The target is a Cys-rich protein from Spirochaetia.

Target sequence: MKFITKTMGILGAIFLSATLLTHCGSEESASCFQQEALGSCKYLCEKGNMEACHKEAELGQSGCFEKEDPAACSMICETKNLSGPHPEAAPYCEKHQELCKLEKNKDRFDCEMFSS

Starting nanobody (VHH), numbered sequentially along the chain: QVQLVESGGGLVQAGGSLRLSCAASGSIPHVIRVGWYRQAPGKQRELVATILGNGMTYYADSVKGRFTISRDNAKNTVYLQMNSLKPEDTAVYYCRHVLRVGYGYTSYWGQGTQVTVSS

Modelled complex:
């Protein structure tokens, strides 16, 4: 255990922390708030963390509309419980469909519902 | 682990109706969408209808206005109401549940139910 922590680089420390810990709350919190991973914020929000819900809404808006990332649009569009700080899903669903029509995005997993 | 049981297929005359059911049992964490797909002989499997966790629906152009996807959360069951059926709708129909697992996705497929539309 001690030697594993000594031999890891920054990237290796992050990965090894995920494999050594049984889904610790501090690992998910760092992923959401420090690394700004939308999926981690969504997970924490679904578990009742309201600060993570605010962060998810922020990251979703910028990822979907500013960065035009279909995955960000999809994550907010697919949200089951749209309450609290979450924006309305409809604009995200529309943007998701729009982005998935682009040739570069047609074969993405998060676009497959539009490929008939 | 999700287990899916499809039912409601069969033989029907053109213009008729069928309702397909996809009952999910076992542990059902984080289902983000459910889709109905179909595969006719010699053709690729195609998406027919999708319902998202928030209740929004999407349909293939070939079935819009005739097919309706819906969900009964109390029974963990998703339905496909198929009206005004055409011989071209003949296929094996599959339901698919897409689940979020950690940072990724996984999906489960039913074994399929045959729909045959005679002219």
């Amino acid at each position: 255990m001690k030697f594993i922590t000594k031999t890891m680089g920054i990237l290796g420390a992050i990965f090894l922390s995920a494999t050594l810990l049984t889904h610790c709350g501090s690992e998910e919190s760092a992923s959401c708030f420090q690394q700004e991973a939308l999926g981690s914020c969504k997970y924490l929000c679904e578990k009742g963390n309201m600060e993570a819900c605010h962060k998810e809404a922020e990251l979703g808006q910028s990822g979907c509309f500013e960065k035009e990332d279909p995955a960000a649009c999809s994550m907010i569009c697919e949200t089951k419980n749209l309450s609290g700080p979450h924006p309305e899903a409809a604009p995200y669903c529309e943007k998701h469909q729009e982005l998935c029509k682009l040739e570069k995005n047609k074969d993405r997993f998060d676009c497959e519902m539009f490929s008939s | 682990q999700v287990q899916l049981v499809e039912s409601g297929g069969g033989l029907v005359q053109a213009g008729g109706s069928l309702r397909l059911s996809c009952a999910a049992s076992g542990s059902i964490p984080h289902v983000i969408r459910v889709g109905w797909y179909r595969q006719a002989p010699g053709k690729q499997r195609e998406l027919v209808a999708t319902i998202l966790g928030n209740g929004m629906t999407y349909y293939a152009d070939s079935v819009k206005g005739r097919f309706t996807i819906s969900r009964d959360n109390a029974k963990n069951t998703v339905y496909l109401q198929m009206n005004s059926l055409k011989p071209e709708d003949t296929a094996v129909y599959y339901c698919r549940h897409v689940l979020r697992v950690g940072y990724g996705y996984t999906s489960y497929w039913g074994q399929g139910t045959q729909v045959t539309v005679s002219s």

All structures and outcomes here come from computed predictions, and no affinity was measured.

## Variant 1: I32L, R96K, Y105K

With I32L in CDR1 and R96K and Y105K in CDR3, predicted affinity fell below that of the starting nanobody. Originally, I32 lay against target E78, R96 formed a salt bridge with target E112, and Y105 rested on target F109. Lysine keeps arginine's charge but is a poor stand-in for an aromatic ring. The variant could not be placed reliably, so its own contacts are unknown.

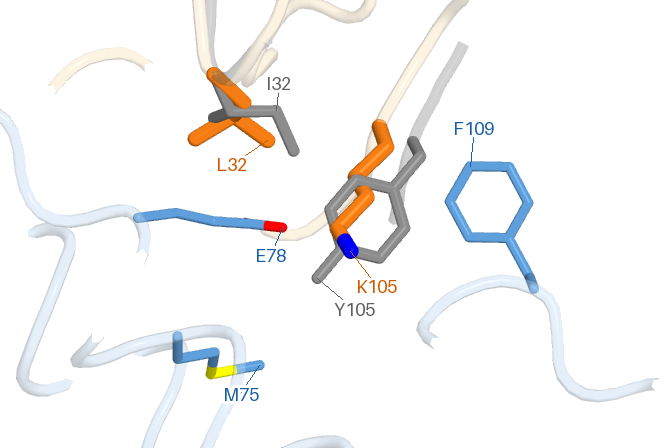
Y105K and I32L overlaid on the earlier pose near M75, E78 and F109, with old side chains gray, new ones orange and target residues blue. These views use one predicted model apiece and draw its polar contacts as dashes; a bond that most other predictions lack is treated as absent in the text.

## Variant 2: R33Y, G53S

Pairing R33Y in CDR1 with G53S in CDR2 came out behind in the prediction. R33 had formed salt bridges with target E78 and E112 and leaned on target M113, while G53 only grazed target E78 and K80. No dependable pose emerged, but removing a positive charge between acidic residues is a plausible cause.

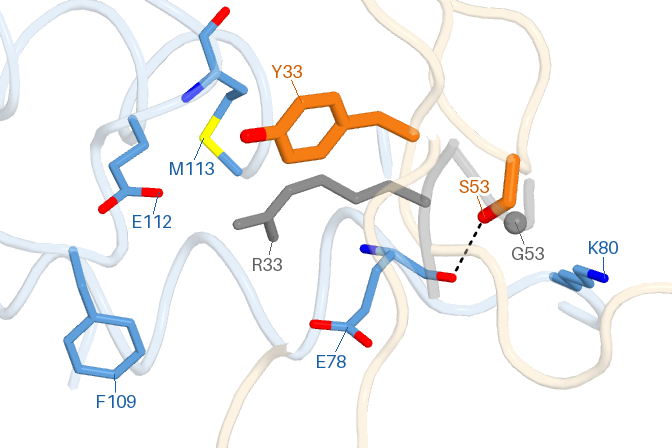
R33Y and G53S with target E78, K80, E112 and M113.

## Variant 3: N54V, Y58F

The CDR2 substitutions N54V and Y58F lowered predicted affinity. N54 had hydrogen-bonded to the backbone of target C77, and Y58 had touched target F114. Both changes remove polar groups, and valine's side chain cannot hydrogen-bond. That may have mattered, although the new pose was too uncertain to tell.

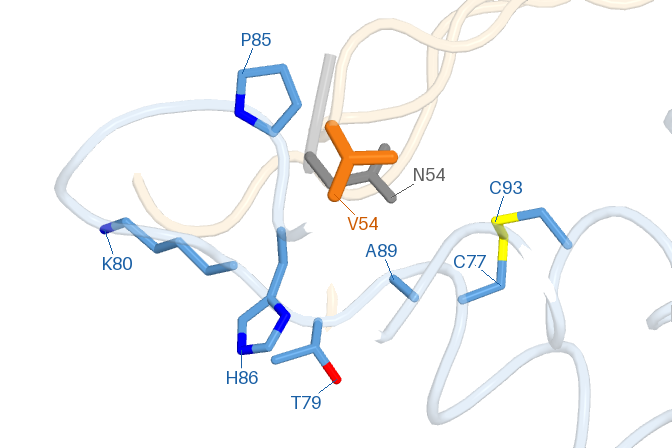
N54V near target C77, T79 and K80.

## Variant 4: V34M, L52F

Predicted affinity was lower with V34M in CDR1 and L52F in CDR2, and the complex was poorly defined. V34 had no consistent target contact and L52 only brushed target C77, so lost contacts explain little. The larger side chains may have disturbed the nanobody's own loops.

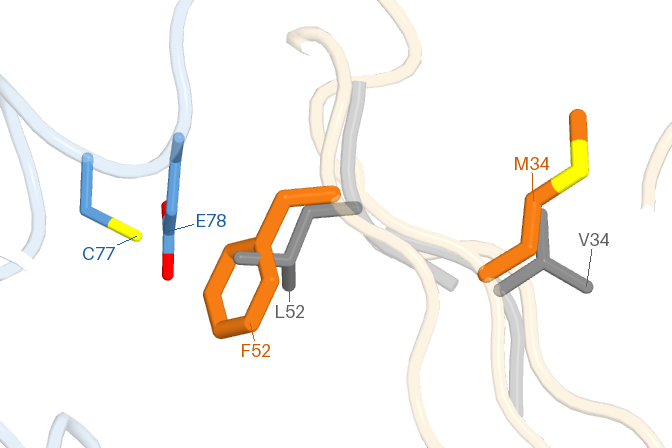
L52F and V34M with target C77 and E78.

## Variant 5: L52F, Y103A

Combining L52F with Y103A in CDR3 also came out behind in the prediction, without a trustworthy pose. Alanine removed the ring that had rested against target S40. L52F, beside target C77, was shared with the previous variant, making it a suspect, but it was never tested alone.

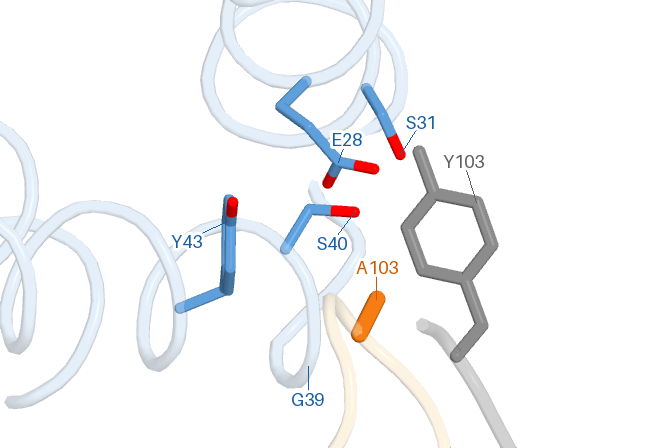
Y103A near target S31, G39, S40 and Y43.

## Variant 6: N54T, Y58L

Predicted affinity fell with N54T and Y58L in CDR2. Threonine can hydrogen-bond, but it is branched and shorter than asparagine and may not have reached the backbone of target C77. Leucine removed the aromatic ring next to target F114. With no reliable pose, either could be responsible.

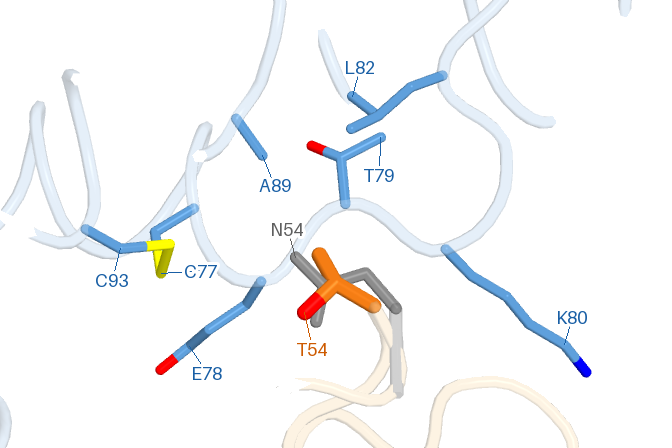
N54T overlaid on the earlier pose near target C77, E78 and T79.

## Variant 7: I32F, G53E

With I32F in CDR1 and G53E in CDR2, predicted affinity rose, and this variant replaced the starting nanobody as the current lead. F32 kept isoleucine's contact with target E78 and extended it to T79. Where glycine had hardly touched, E53 lay against target T79, made a backbone-to-backbone hydrogen bond with E78 and bonded to the K80 backbone.

Elsewhere, binder Y37 gained contact with target E112, and binder R100 met target M75 and lost its unfavorable closeness to K42. Binder T50 left target M113. A closer fit around target E78 and T79 probably outweighed the new proximity of E53 to the like-charged target E46.

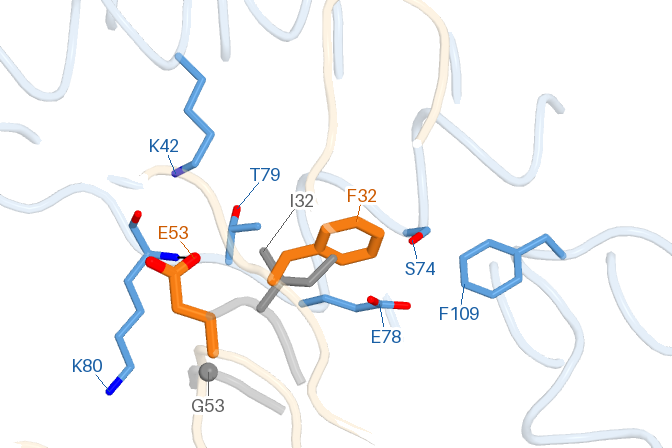
G53E and I32F with target S74, E78, T79 and K80.

## Variant 8: F32K, R33H, Y103H

F32K and R33H in CDR1, together with Y103H in CDR3, came out far behind in the prediction. In the current lead, F32 covered target E78 and T79, and Y103 touched target A37. R33 paired with target E78 and hydrogen-bonded to the backbones of F109 and D110. Short, mostly neutral histidine would struggle to do both jobs, and lysine lacks phenylalanine's flat face. The model found no convincing pose.

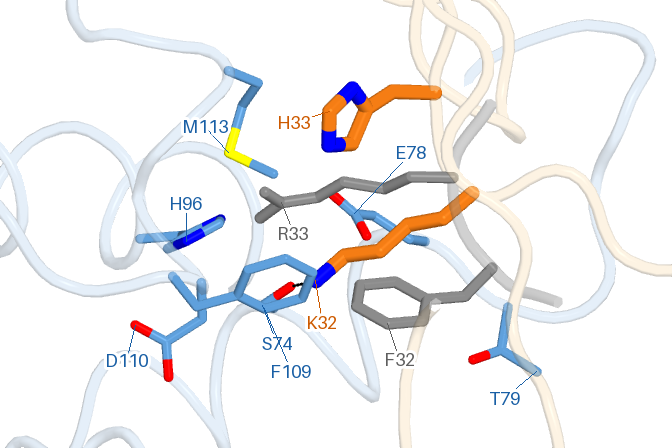
R33H and F32K with target E78, T79, F109 and D110.

## Variant 9: V101T, Y103N

Predicted affinity was higher with the CDR3 substitutions V101T and Y103N, and both were carried into the current lead. Position 101 had no lasting target contact before or after, and N103 touched target A37 just as tyrosine had. The bond from binder E53 to the target K80 backbone disappeared, as did the contact between binder M56 and target C93. The contacts do not explain this gain.

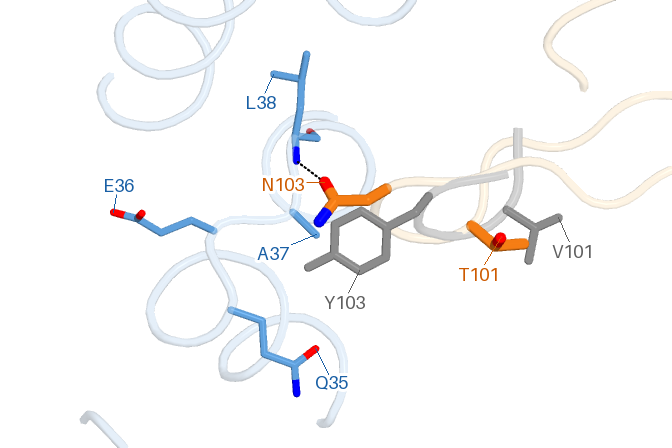
Y103N and V101T near target Q35, E36, A37 and L38.

## Variant 10: V98A, Y105R

V98A and Y105R in CDR3 sent predicted affinity sharply down. Both original residues had pressed against target F109. Shrinking one and charging the other probably stripped the nonpolar cover from that ring, though the variant gave no credible pose to confirm it.

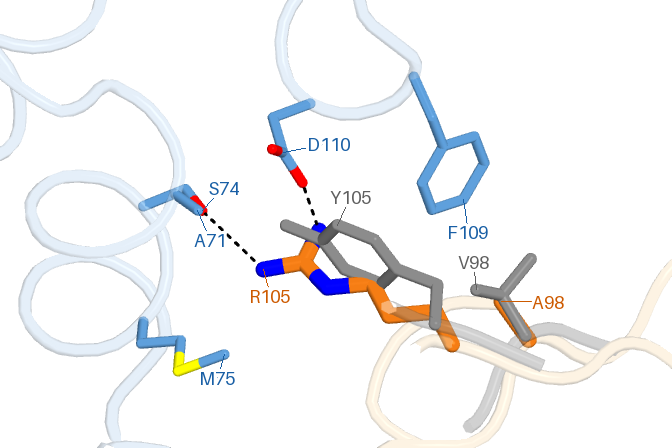
Y105R and V98A near target M75, F109 and D110.

## Variant 11: L52M, N54S, N103R

L52M and N54S in CDR2, plus N103R in CDR3, came out far ahead in the prediction, and this variant became the current lead. M52 lay against target E78, as leucine had. S54 gave up asparagine's bond to the target C77 backbone but kept the backbone-to-backbone bond with E78, bonded further to that residue's backbone and touched T79. R103 kept the contact with target A37 and added hydrogen bonds to S31 and Q35.

Binder M56 also settled against target C77 and C93. Binder Y58 traded its contact with target F114 for a bond to the M113 backbone, while binder R33 lost a bond to target S74. Serine's small size and arginine's reach plausibly both helped, but their shares cannot be separated.

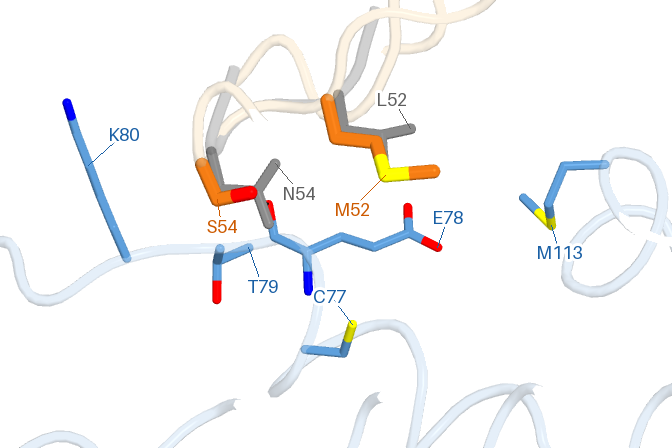
N54S and L52M with target C77, E78 and T79.

## Variant 12: E53K, M56Y

Predicted affinity fell steeply with E53K and M56Y in CDR2, leaving no well-defined pose. Lysine might seem a better neighbor for target E46, but E53 also fitted against target T79 and bonded to E78 through its backbone. Tyrosine may have been too rigid and bulky for the spot M56 filled against target C77 and C93.

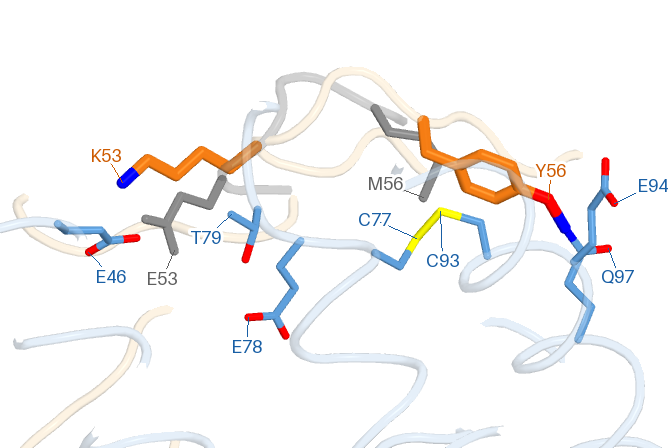
E53K and M56Y with target E46, C77, T79 and C93.

## Variant 13: F32L, T101V

F32L in CDR1 and the reversion T101V in CDR3 gave much lower predicted affinity. F32 had spread across target S74, M75, E78 and T79, whereas leucine only skimmed the last two. Position 101 lost a faint touch on target G39.

The pose shifted. Binder H30 lost its hydrogen bond to target E46, and binder R33 moved from target F109 toward E112 and M113. Loss of the ring is the likelier cause, though T101V may have contributed.

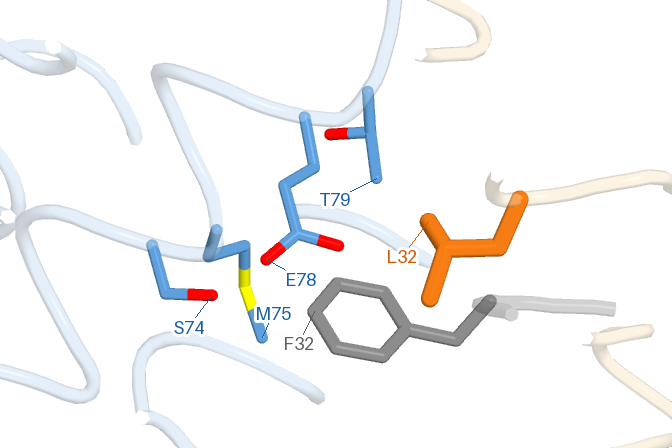
F32L with target S74, M75, E78 and T79.

## Variant 14: R33E, Y105P

The combination of R33E in CDR1 and Y105P in CDR3 finished far behind in the prediction and could not be placed with confidence. Glutamate put a negative charge where R33 had paired with target E78 and contacted D110, probably turning attraction into repulsion. Proline removed the ring lying on target M75 and F109 and may have bent CDR3.

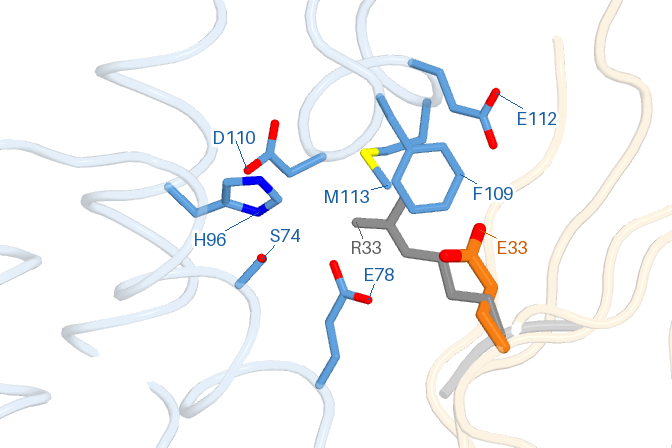
R33E overlaid on the earlier pose near target E78, F109, D110 and E112.

## Variant 15: E53K, R103K

With E53K in CDR2 and R103K in CDR3, predicted affinity was far lower and the pose unresolved. Lysine keeps the charge at 103 but lacks the branched guanidinium group that likely let arginine bond to target S31 and Q35. Reversing the charge near target E46 again brought no visible benefit, although E53K was never isolated.

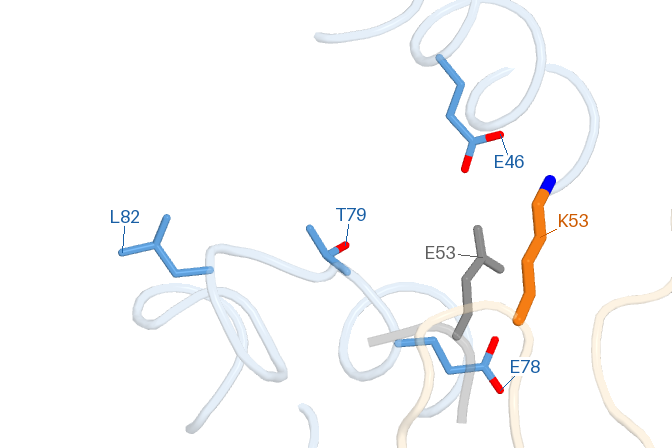
E53K with target E46, E78, T79 and L82.

## Variant 16: F32Y, E53N, R96S

Predicted affinity fell a long way with F32Y in CDR1, E53N in CDR2 and R96S in CDR3. Y32 hydrogen-bonded to target S74 and still touched E78, but lost M75 and T79. N53 kept only a glancing contact with target E78. S96 lost arginine's salt bridge to target E112 and its contact with F109.

In the shifted pose, binder R33 paired with target E112 instead of E78 and let go of D110. The new contacts apparently could not make up for these losses.

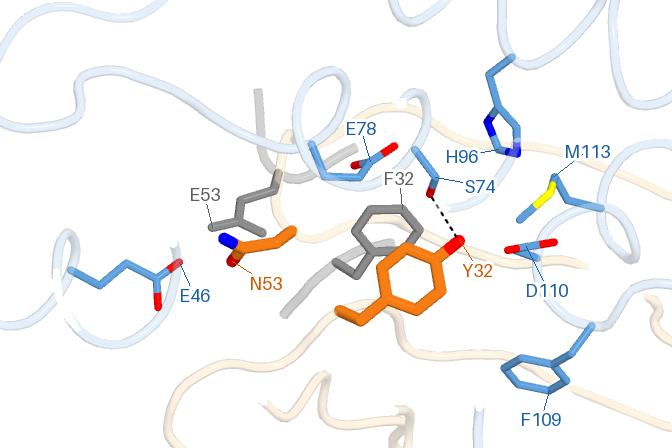
F32Y and E53N with target E46, S74 and E78.

## Variant 17: F32V, E53S, R103A

F32V in CDR1, E53S in CDR2 and R103A in CDR3 came out far behind in the prediction, with no reliable pose. All three shortened side chains that had reached the target: F32 along S74, M75, E78 and T79, E53 at T79, and R103 at S31, Q35 and A37. The combined loss of reach probably explains the drop.

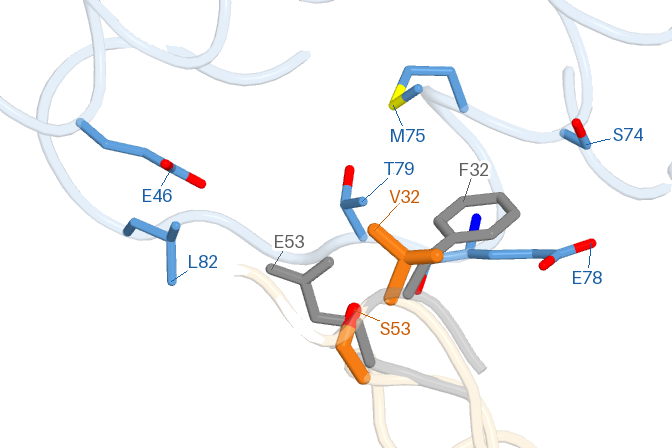
E53S and F32V overlaid on the earlier pose near target M75, E78 and T79.

## What the predictions favor

Variant 11 was the best design overall, with a confidently modelled interface and far higher predicted affinity than the start. It carried I32F, L52M, G53E, N54S, V101T and Y103R.

Final sequence: QVQLVESGGGLVQAGGSLRLSCAASGSIPHVFRVGWYRQAPGKQRELVATIMESGMTYYADSVKGRFTISRDNAKNTVYLQMNSLKPEDTAVYYCRHVLRTGRGYTSYWGQGTQVTVSS

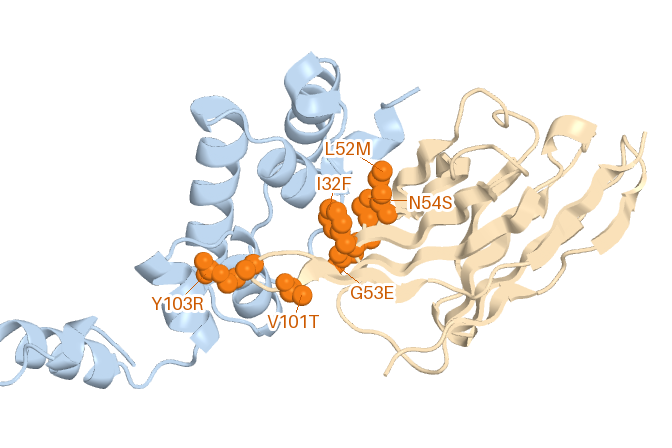
The final complex, with the target pale blue, the binder pale orange and side chains that differ from the start as orange spheres.

Every variant combined substitutions, so preferences at single positions are inferences. Around target E78, the predictions favor phenylalanine at binder position 32 to cover the helix surface, and arginine at 33 to pair with E78 and reach the F109 and D110 backbones. In CDR2, they favor glutamate at 53 and a small serine at 54 along target E78 and T79, flanked by flexible methionines at 52 and 56.

Target F109 appears to want nonpolar cover from binder V98 and Y105, with binder R96 alongside, paired with target E112. At binder position 103, a long arginine suits target S31 and Q35.

The changes to avoid, going by these predictions, are replacing R33 or R96, shrinking F32, putting charge or proline at 105, and crowding 52 or 56 with aromatic rings. Charge alone was a poor guide: variants that swapped arginine for lysine, or put lysine at 53 near target E46, all had lower predicted affinity.